# Reading an Antibody Interface, One Mutation at a Time

Target, enoyl-CoA hydratase from Psychrobacter: MTYLAFYIAKQGKALDRIISMIDRSPYSHCELVIKNLGEQRYDCISSSHRDGGLRRKTIHMEPSHWVLIPVMCDIDYAVRWFNRRQNFKYDYLALIRTVIPGFYNPERRLFCSEACADMLELVDPASYGLRKLYKWALDNPAT

Starting antibody Fv, heavy and light variable domains: VH: QVQLQESGPGLVAPSQSLSITCTVSGFPVNRAEFNWVRQPPGKGLEWLGMIYSDGSTAYNSALKSRLSISKDNSKSQVFLKMNSLHTDDTARYYCARDTRRGIGYWGQGTTLTVSS VL: DIVLTQSPASLSASVGETVTITCRASGNIYKFLAWYQQKQGKSPQLLVYYATNLLDGVPSRFSGSGSGTQYSLKINSLQPDDFGSYYCQHEQRLPLTFGGGTKLEIK

Predicted starting complex, target first:
Amino acid sequence: MTYLAFYIAKQGKALDRIISMIDRSPYSHCELVIKNLGEQRYDCISSSHRDGGLRRKTIHMEPSHWVLIPVMCDIDYAVRWFNRRQNFKYDYLALIRTVIPGFYNPERRLFCSEACADMLELVDPASYGLRKLYKWALDNPAT
Amino acid sequence: QVQLQESGPGLVAPSQSLSITCTVSGFPVNRAEFNWVRQPPGKGLEWLGMIYSDGSTAYNSALKSRLSISKDNSKSQVFLKMNSLHTDDTARYYCARDTRRGIGYWGQGTTLTVSS
Amino acid sequence: DIVLTQSPASLSASVGETVTITCRASGNIYKFLAWYQQKQGKSPQLLVYYATNLLDGVPSRFSGSGSGTQYSLKINSLQPDDFGSYYCQHEQRLPLTFGGGTKLEIK
């Protein structure tokens, strides 16, 4: 079973709340969950500022901090998409230019949701912020 | 119908530079990833590198210092440049497009001979 | 880098025979392995993806198998059109690497 997992901004730090305000959603981050490992641990792919960009990792997801929505996903495609991009680092030159004009550039939030949208084979993944991706997940449930 | 066609100089002297153009039709270049692969005469396939839809690149580490991959979305072209050619660089050079399942579309290739 | 070792490097067989080509990876590639066919003077063509899945239009006499570090391509009841070279290739991470190839010739 695959999910989109959304981190609840109120449970996070000040930066999470700023992202939530700019995106106009209760969320500050998202992950594509490709495997449930049990004990609230999940195998996930997303792009994260804290992790330096696109990464696959195991995340412990407290139910009070995360909302998981089942989605239809071609896991083989998603992992292949990630395998080709494992060398992707965060573009610190572009980020530095963006941060210097404004510290809370929404680019970072868009990165997680854009990566998840692209792995889900959505049309125009760059158009997906957290709010739009969350609404898409609710409208396209895995039955 | 997706088609890829490579064009290059054919014969080049050692220490010179190679430039190969891959002309793509039937698919927007800005929506796909492209690979460069070479094959020396009578030998196997060697992955050289790739360009992602956003224009970022990745290279075979053994050749990274001599390779440059770029594209022009408006002309539907992908480019391979290689500097400091050796006779060992003699090969057929392929441009190939990724699909969701693998490297699914290949050009016919263009032969480069490096000889004095 | 992940190294793929194919065997045999060369194989002679008759039409109607069954052949198996093996590909060994230097590390776990988690079934992210593809097989390509290259006929004399032609470009490679993708046959198998994710170790076992045939691309549309590939005859069912081809089958891929394996996991971890050990993979195989089996061709049942060889046809004249099946002779040529075969390459395995992994997609576990960059750089992508190919096996050394197996040349399948008419006996």

Residues are numbered sequentially along each chain. The target surface in question is crowded with arginines. R80 and R84 sit on helices with D76, Y77, V79 and N83, while R85, Q86, F88, E107, R108, D74 and E121 lie in loops nearby.

How does the starting antibody meet it? Largely with charge. Heavy-chain E33 forms a salt bridge with target R85, heavy-chain D98 with R84, and light-chain E91 with R80 and R84. Heavy-chain R100 reverses the pattern, pairing with target D74 and E121. Heavy-chain Y52 packs on R84, R85 and F88, and light-chain F32 packs on V79.

The structures and the outcomes below are all computed by a structure prediction model, and no experiment has confirmed any of them. Each variant is compared with the parent sequence, meaning the best design so far.

## Heavy-chain A58V and light-chain R93K

What do two conservative swaps do, one in CDR-H2 and one in CDR-L3? Predicted affinity stays about level, and the parent sequence is kept. Heavy-chain position 58 has no lasting contact with the target as alanine or as valine. Light-chain position 93 only grazes target N83 and Q86, before and after. Lysine keeps arginine's positive charge, which probably helps explain why so little moves.

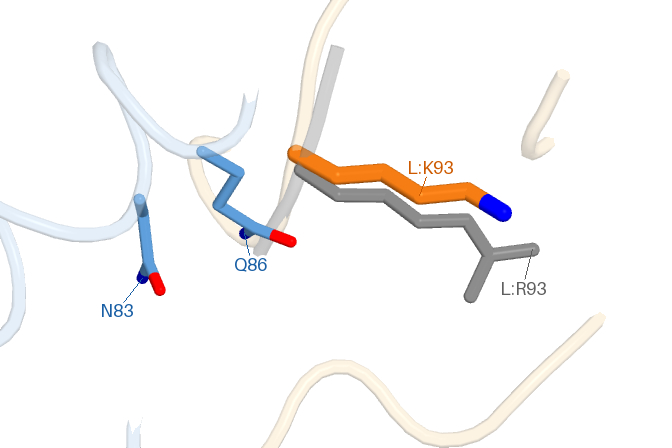
Close-up of light-chain R93K, with the old side chain in gray, the new one in orange and target residues N83 and Q86 in blue. Here and below, any dashes link polar atoms that lie close in one sampled model; the text counts only contacts that most of the models share.

## Heavy-chain S56Y and heavy-chain R100I

What if a small CDR-H2 serine becomes a large aromatic while a CDR-H3 arginine becomes a greasy isoleucine? Predicted binding is much weaker, and the parent sequence stands. In the parent, S56 lightly touches target F88, while R100 forms salt bridges with D74 and E121 and a backbone hydrogen bond to R80. The variant has no reliably modelled interface, so its new contacts cannot be read. Isoleucine has no charge to offer two acids, a likely part of the loss, but the mutations are not separated.

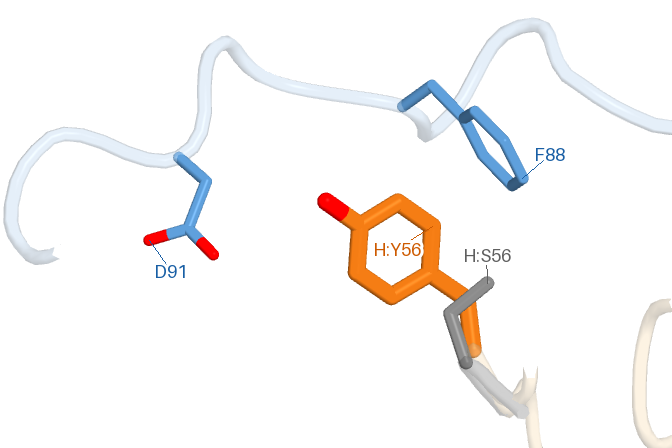
Close-up of heavy-chain S56Y, the variant laid onto the earlier design's pose, with target residues F88 and D91.

## Light-chain L94W

Can a CDR-L3 leucine that packs on target R84 give way to a much bulkier tryptophan? Predicted affinity falls sharply, and the parent sequence does not change. This mutation stands alone, so the drop belongs to it. The model no longer places the variant reliably, leaving no new contacts to compare. Tryptophan's size is the plainest suspect, though that is an inference.

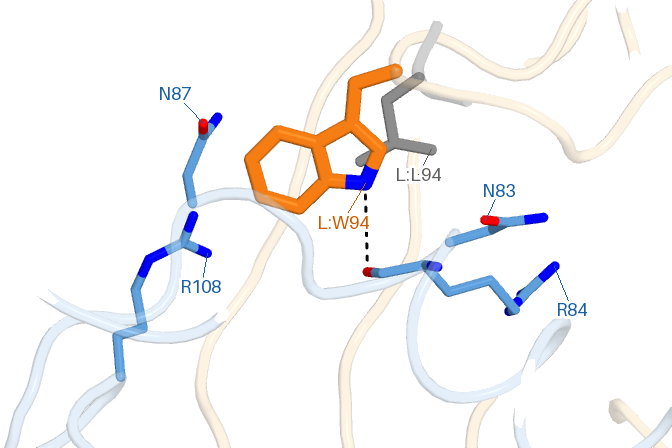
Close-up of light-chain L94W, with target residues N83, R84, N87 and R108.

## Heavy-chain R101I and light-chain F32W

What follows when a CDR-H3 arginine loses its charge and a CDR-L1 phenylalanine becomes tryptophan? Predicted binding is stronger, and both mutations enter the parent sequence. Heavy-chain position 101 grazes target R80 either way. Light-chain F32 packs on V79, whereas W32 packs on V79 and R80, perhaps because its aromatic surface is larger. Elsewhere, heavy-chain S56 gains packing on E107 and light-chain Y50 loses its packing on D76. The contact change is clearer at position 32, yet the gain belongs to the pair.

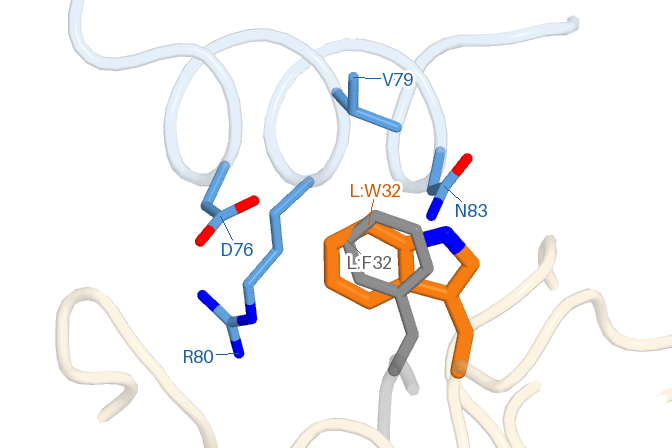
Close-up of light-chain F32W, with target residues D76, V79, R80 and N83.

## Heavy-chain G102N

Does it matter whether this CDR-H3 position, beside target R80, is glycine or asparagine? It does: predicted affinity increases, and N102 joins the parent sequence. G102 merely brushes R80, while N102 forms a hydrogen bond to it. That bond comes from the antibody's backbone, not from the asparagine side chain. The contacts therefore show what is gained, but not why asparagine brings it about.

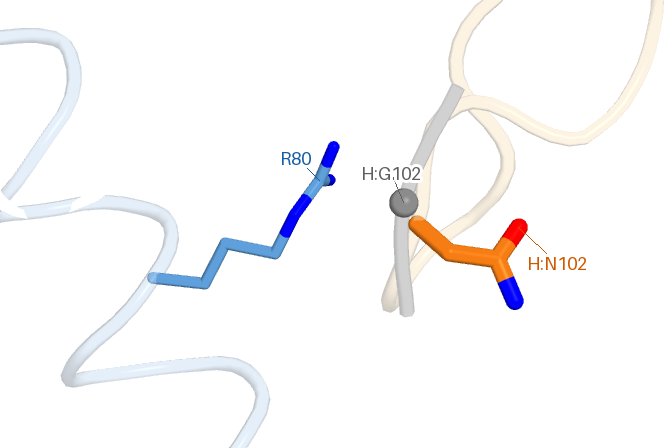
Close-up of heavy-chain G102N, with target residue R80.

## Heavy-chain I103T and light-chain E91N

Could hydrogen bonds stand in for charge here, with threonine in CDR-H3 and asparagine in CDR-L3? Predicted binding is weaker, so the parent sequence holds. Heavy-chain I103 lightly touches target R80 and R84, and T103 gains a hydrogen bond to R80. Light-chain E91 has salt bridges with both arginines. N91 keeps the backbone hydrogen bond to N83 but offers R84 only a hydrogen bond. Heavy-chain T99 also loses its backbone bond to R80. Losing a negative charge between two arginines probably costs more than the new bonds return, although the pair is not separated.

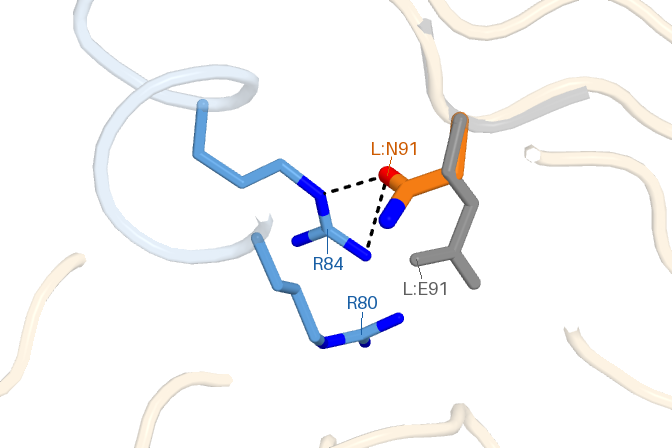
Close-up of light-chain E91N, with target residues R80 and R84.

## Heavy-chain S56D and heavy-chain D98N

What if a negative charge appears in CDR-H2 just as one disappears from CDR-H3? Predicted affinity drops steeply, and the parent sequence remains. S56 lightly touches target F88 and R108. D56 packs on R108 and its side chain hydrogen-bonds to that residue's backbone, but it also lies close to E107, another acid. Meanwhile D98 has salt bridges with R80 and R84, and N98 only skims R84. Heavy-chain E33 gains a salt bridge with R84 and I101 a backbone bond to R80, without rescuing the prediction. Charge now seems badly placed at both positions, though their shares are unknown.

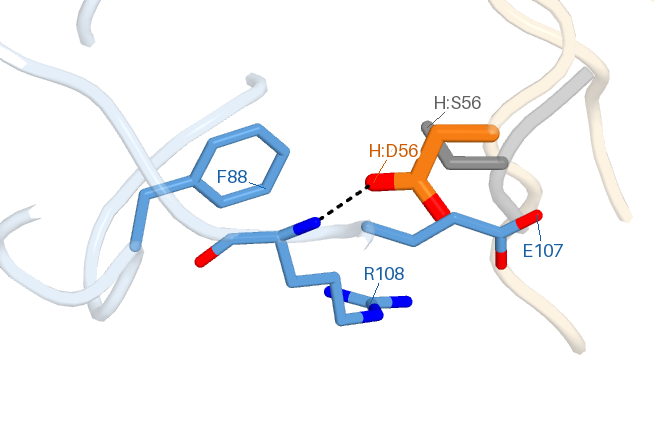
Close-up of heavy-chain S56D, with target residues F88, E107 and R108.

## Heavy-chain N102G and light-chain W32Y

What happens if glycine returns to CDR-H3 while the CDR-L1 tryptophan shrinks to tyrosine? Predicted binding weakens, and the parent sequence is retained. The backbone bond from heavy-chain N102 to target R80 disappears, as does the one from R100. Light-chain W32 packs on D76, V79 and R80, while Y32 reaches V79 alone. Since G102N helps by itself, undoing it plausibly accounts for some of the loss. Tyrosine's smaller surface may add to it, but this variant cannot settle that.

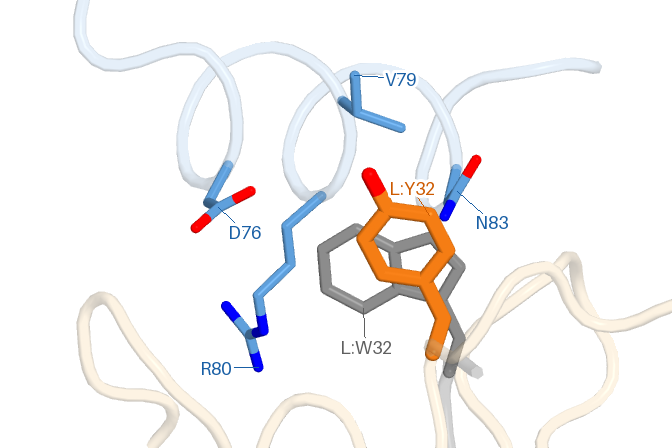
Close-up of light-chain W32Y, with target residues D76, V79, R80 and N83.

## Heavy-chain R100Y and light-chain L94I

Can tyrosine replace the CDR-H3 arginine, with isoleucine standing in for leucine in CDR-L3? Predicted affinity is far lower, and neither mutation is carried forward. R100 has salt bridges with target D74 and E121, packs on Y77 and bonds to R80 through its backbone. L94 packs on R84. The model gives the variant no dependable interface, so the replacements' contacts are unknown. Tyrosine is aromatic but lacks arginine's positive charge, a probable handicap beside two acids. The effect of L94I remains unresolved.

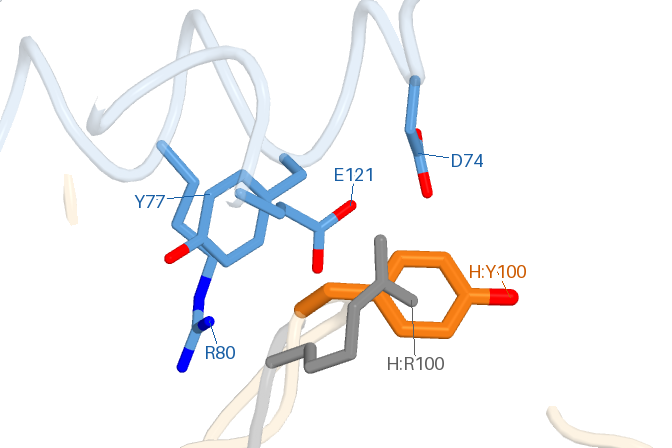
Close-up of heavy-chain R100Y, with target residues D74, Y77, R80 and E121.

## Heavy-chain Y52K and light-chain E91Q

How does the site take a lysine in CDR-H2 together with a neutral glutamine in CDR-L3? Predicted binding is much weaker, and the parent sequence stays put. Y52 packs on target R84, R85 and F88, and its side chain hydrogen-bonds to the backbone of R84. E91 has salt bridges with R80 and R84. No trustworthy interface is modelled for the variant. Both mutations make the antibody less negative where the target is rich in arginine, which likely works against it, but their effects are merged.

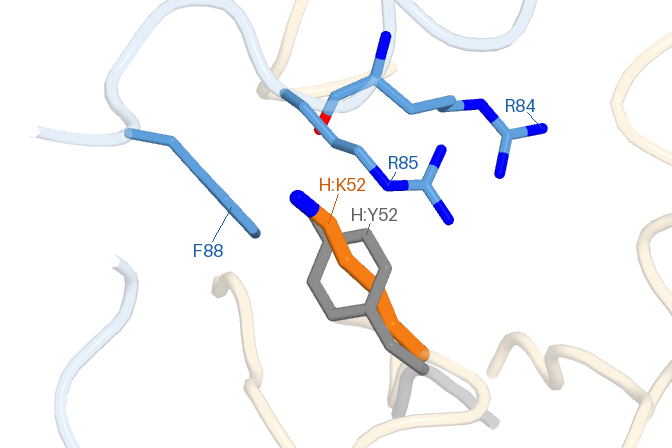
Close-up of heavy-chain Y52K, the variant laid onto the earlier design's pose, with target residues R84, R85 and F88.

## Heavy-chain S56R and heavy-chain D98T

If an acid is unsuited to position 56, might a base do better, here alongside threonine at 98? Predicted affinity decreases, and the parent sequence is unchanged. R56 finds plenty: packing on target F88, a salt bridge with E114 and a side-chain bond to the backbone of R109. It also lies close to R97, a like charge. T98 packs on R84 and hydrogen-bonds to it, but D98's salt bridges with R80 and R84 are gone. E33 gains a salt bridge with R84, while N102 loses its backbone bond to R80. The lost negative charge at 98 is a reasonable suspect, not an isolated cause.

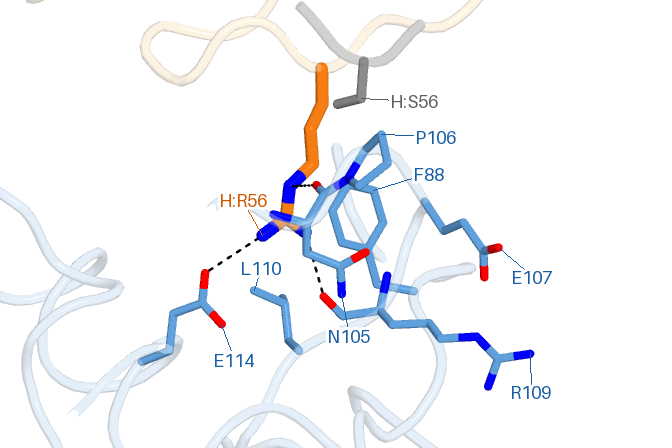
Close-up of heavy-chain S56R, with target residues F88, N105, P106, E107, R109, L110 and E114.

## Heavy-chain Y52L

Is greasy bulk enough at this CDR-H2 position? Not by this prediction: binding is weaker, and Y52 stays in the parent sequence. L52 still packs on target R85 and F88, but loses its packing on R84 and the side-chain bond to that residue's backbone. Heavy-chain E33 gains a salt bridge with R84, and M50 packs there too, yet neither makes up the difference. Leucine is neither aromatic nor polar, so it probably cannot do both of tyrosine's jobs.

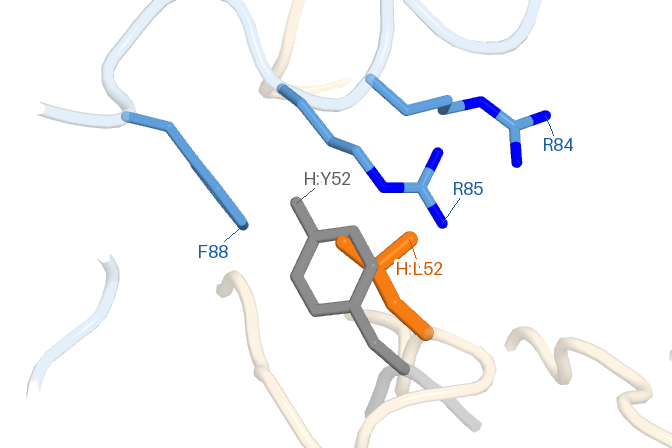
Close-up of heavy-chain Y52L, with target residues R84, R85 and F88.

## Heavy-chain Y52K and light-chain R93K

What does lysine at 52 do when its partner is the mild R93K? Predicted affinity again falls a long way, and the parent sequence is kept. This time the contacts are readable. K52 packs on target R84 and R85 but loses F88 and the bond to the backbone of R84. E33 and M50 gain contacts with R84, while T57 and N102 lose backbone bonds to R108 and R80. K93 grazes N83 and Q86 just as R93 does. Suspicion therefore falls on Y52K, which puts a positive charge against two arginines, though it is never tested alone.

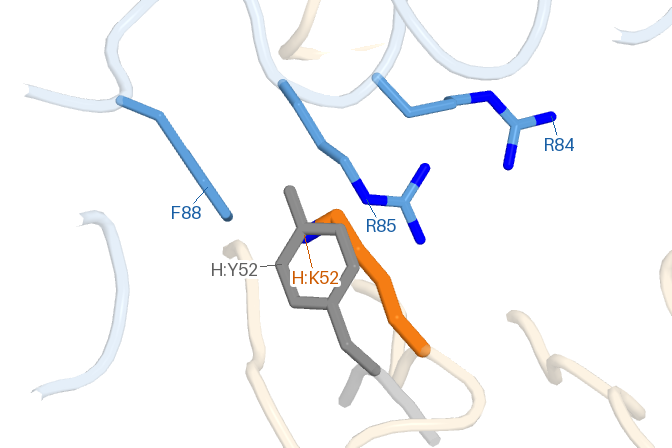
Close-up of heavy-chain Y52K, with target residues R84, R85 and F88.

## Heavy-chain E33D and heavy-chain N102G

Can the CDR-H1 acid be shortened while CDR-H3 goes back to glycine? Predicted binding is weaker, and the parent sequence persists. D33 keeps the salt bridge with target R85, as its preserved charge would suggest. At 102, the backbone bond to R80 is lost, along with the one from R100. Returning to G102 is a likely contributor, and any cost of E33D stays hidden.

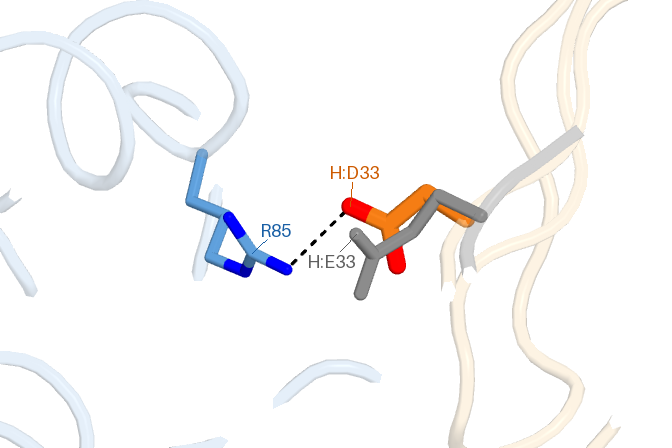
Close-up of heavy-chain E33D, with target residue R85.

## Heavy-chain D54G and light-chain Y50I

What if a CDR-H2 acid and a CDR-L2 tyrosine, neither in lasting contact with the target, both change? Predicted affinity increases, and both mutations pass into the parent sequence. G54 now grazes target E107, and I50 packs on D76. Heavy-chain M50 also packs on R84, and D98 on R80. Removing a negative charge near E107 may help, but the two mutations share the credit.

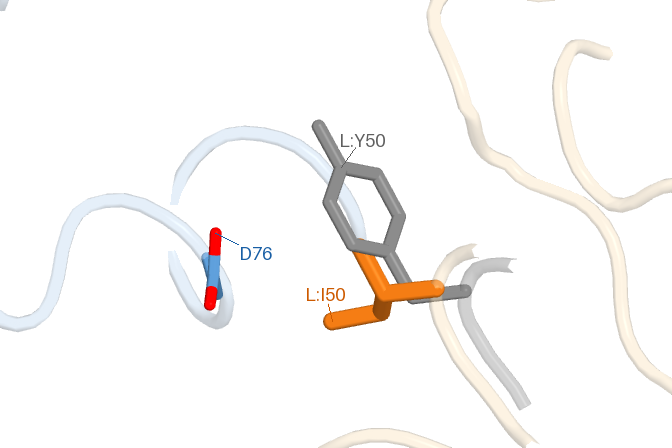
Close-up of light-chain Y50I, with target residue D76.

## Heavy-chain N35G

Does a CDR-H1 asparagine that just touches target R84 matter? It appears to: predicted binding is weaker, and N35 remains in the parent sequence. G35 makes no lasting contact. D98 stops packing on R80, and N102 loses its backbone bond there. So slight a direct contact hardly explains the result, so the effect may be indirect, through CDR-H3.

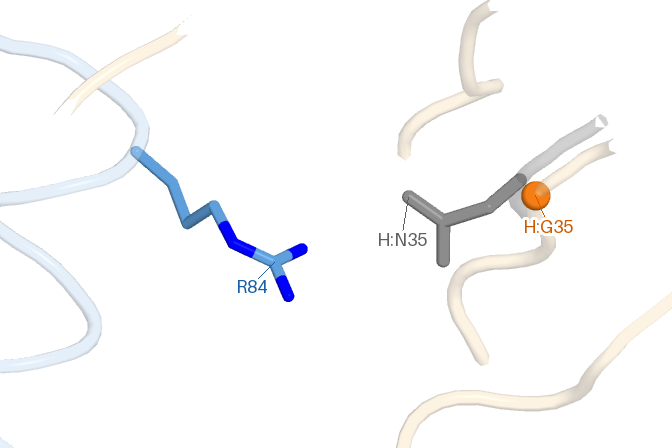
Close-up of heavy-chain N35G, with target residue R84.

## What this target wants from a binder

The best design combines heavy-chain D54G, R101I and G102N with light-chain F32W and Y50I, and its predicted binding is far stronger than the starting antibody's.

Final antibody Fv, heavy and light variable domains: VH: QVQLQESGPGLVAPSQSLSITCTVSGFPVNRAEFNWVRQPPGKGLEWLGMIYSGGSTAYNSALKSRLSISKDNSKSQVFLKMNSLHTDDTARYYCARDTRINIGYWGQGTTLTVSS VL: DIVLTQSPASLSASVGETVTITCRASGNIYKWLAWYQQKQGKSPQLLVYIATNLLDGVPSRFSGSGSGTQYSLKINSLQPDDFGSYYCQHEQRLPLTFGGGTKLEIK

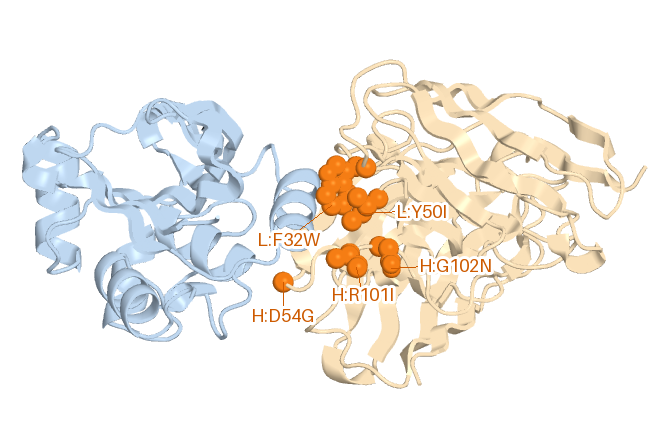
The whole final complex, with the target in pale blue, the binder in pale orange and the side chains that differ from the start as orange spheres.

The predictions favor negative charge facing target R80, R84 and R85. Heavy-chain E33 and D98 and light-chain E91 supply it, and every neutral replacement tried at 98 or 91 comes with a loss, though always beside another mutation. Heavy-chain R100 is the counterpart: it needs its positive charge for D74 and E121, and both uncharged substitutes appear in much weaker variants, again in pairs.

Heavy-chain Y52 should stay aromatic and polar. Leucine alone is worse, and lysine does badly in both of its pairings. At heavy-chain 102, asparagine beats glycine on its own, accompanied by a backbone bond to R80. Heavy-chain N35 is also worth keeping, although its contacts do not say why.

On the light chain, a broad aromatic at 32 and isoleucine at 50 suit the surface around D76, V79 and R80, but each arrives with a partner. Leucine at 94 should not become tryptophan.

What should be avoided? Chiefly, charge facing like charge: a base against the arginines, or an acid near E107. Heavy-chain S56 is best left small, since tyrosine, aspartate and arginine all accompany losses, none tested alone.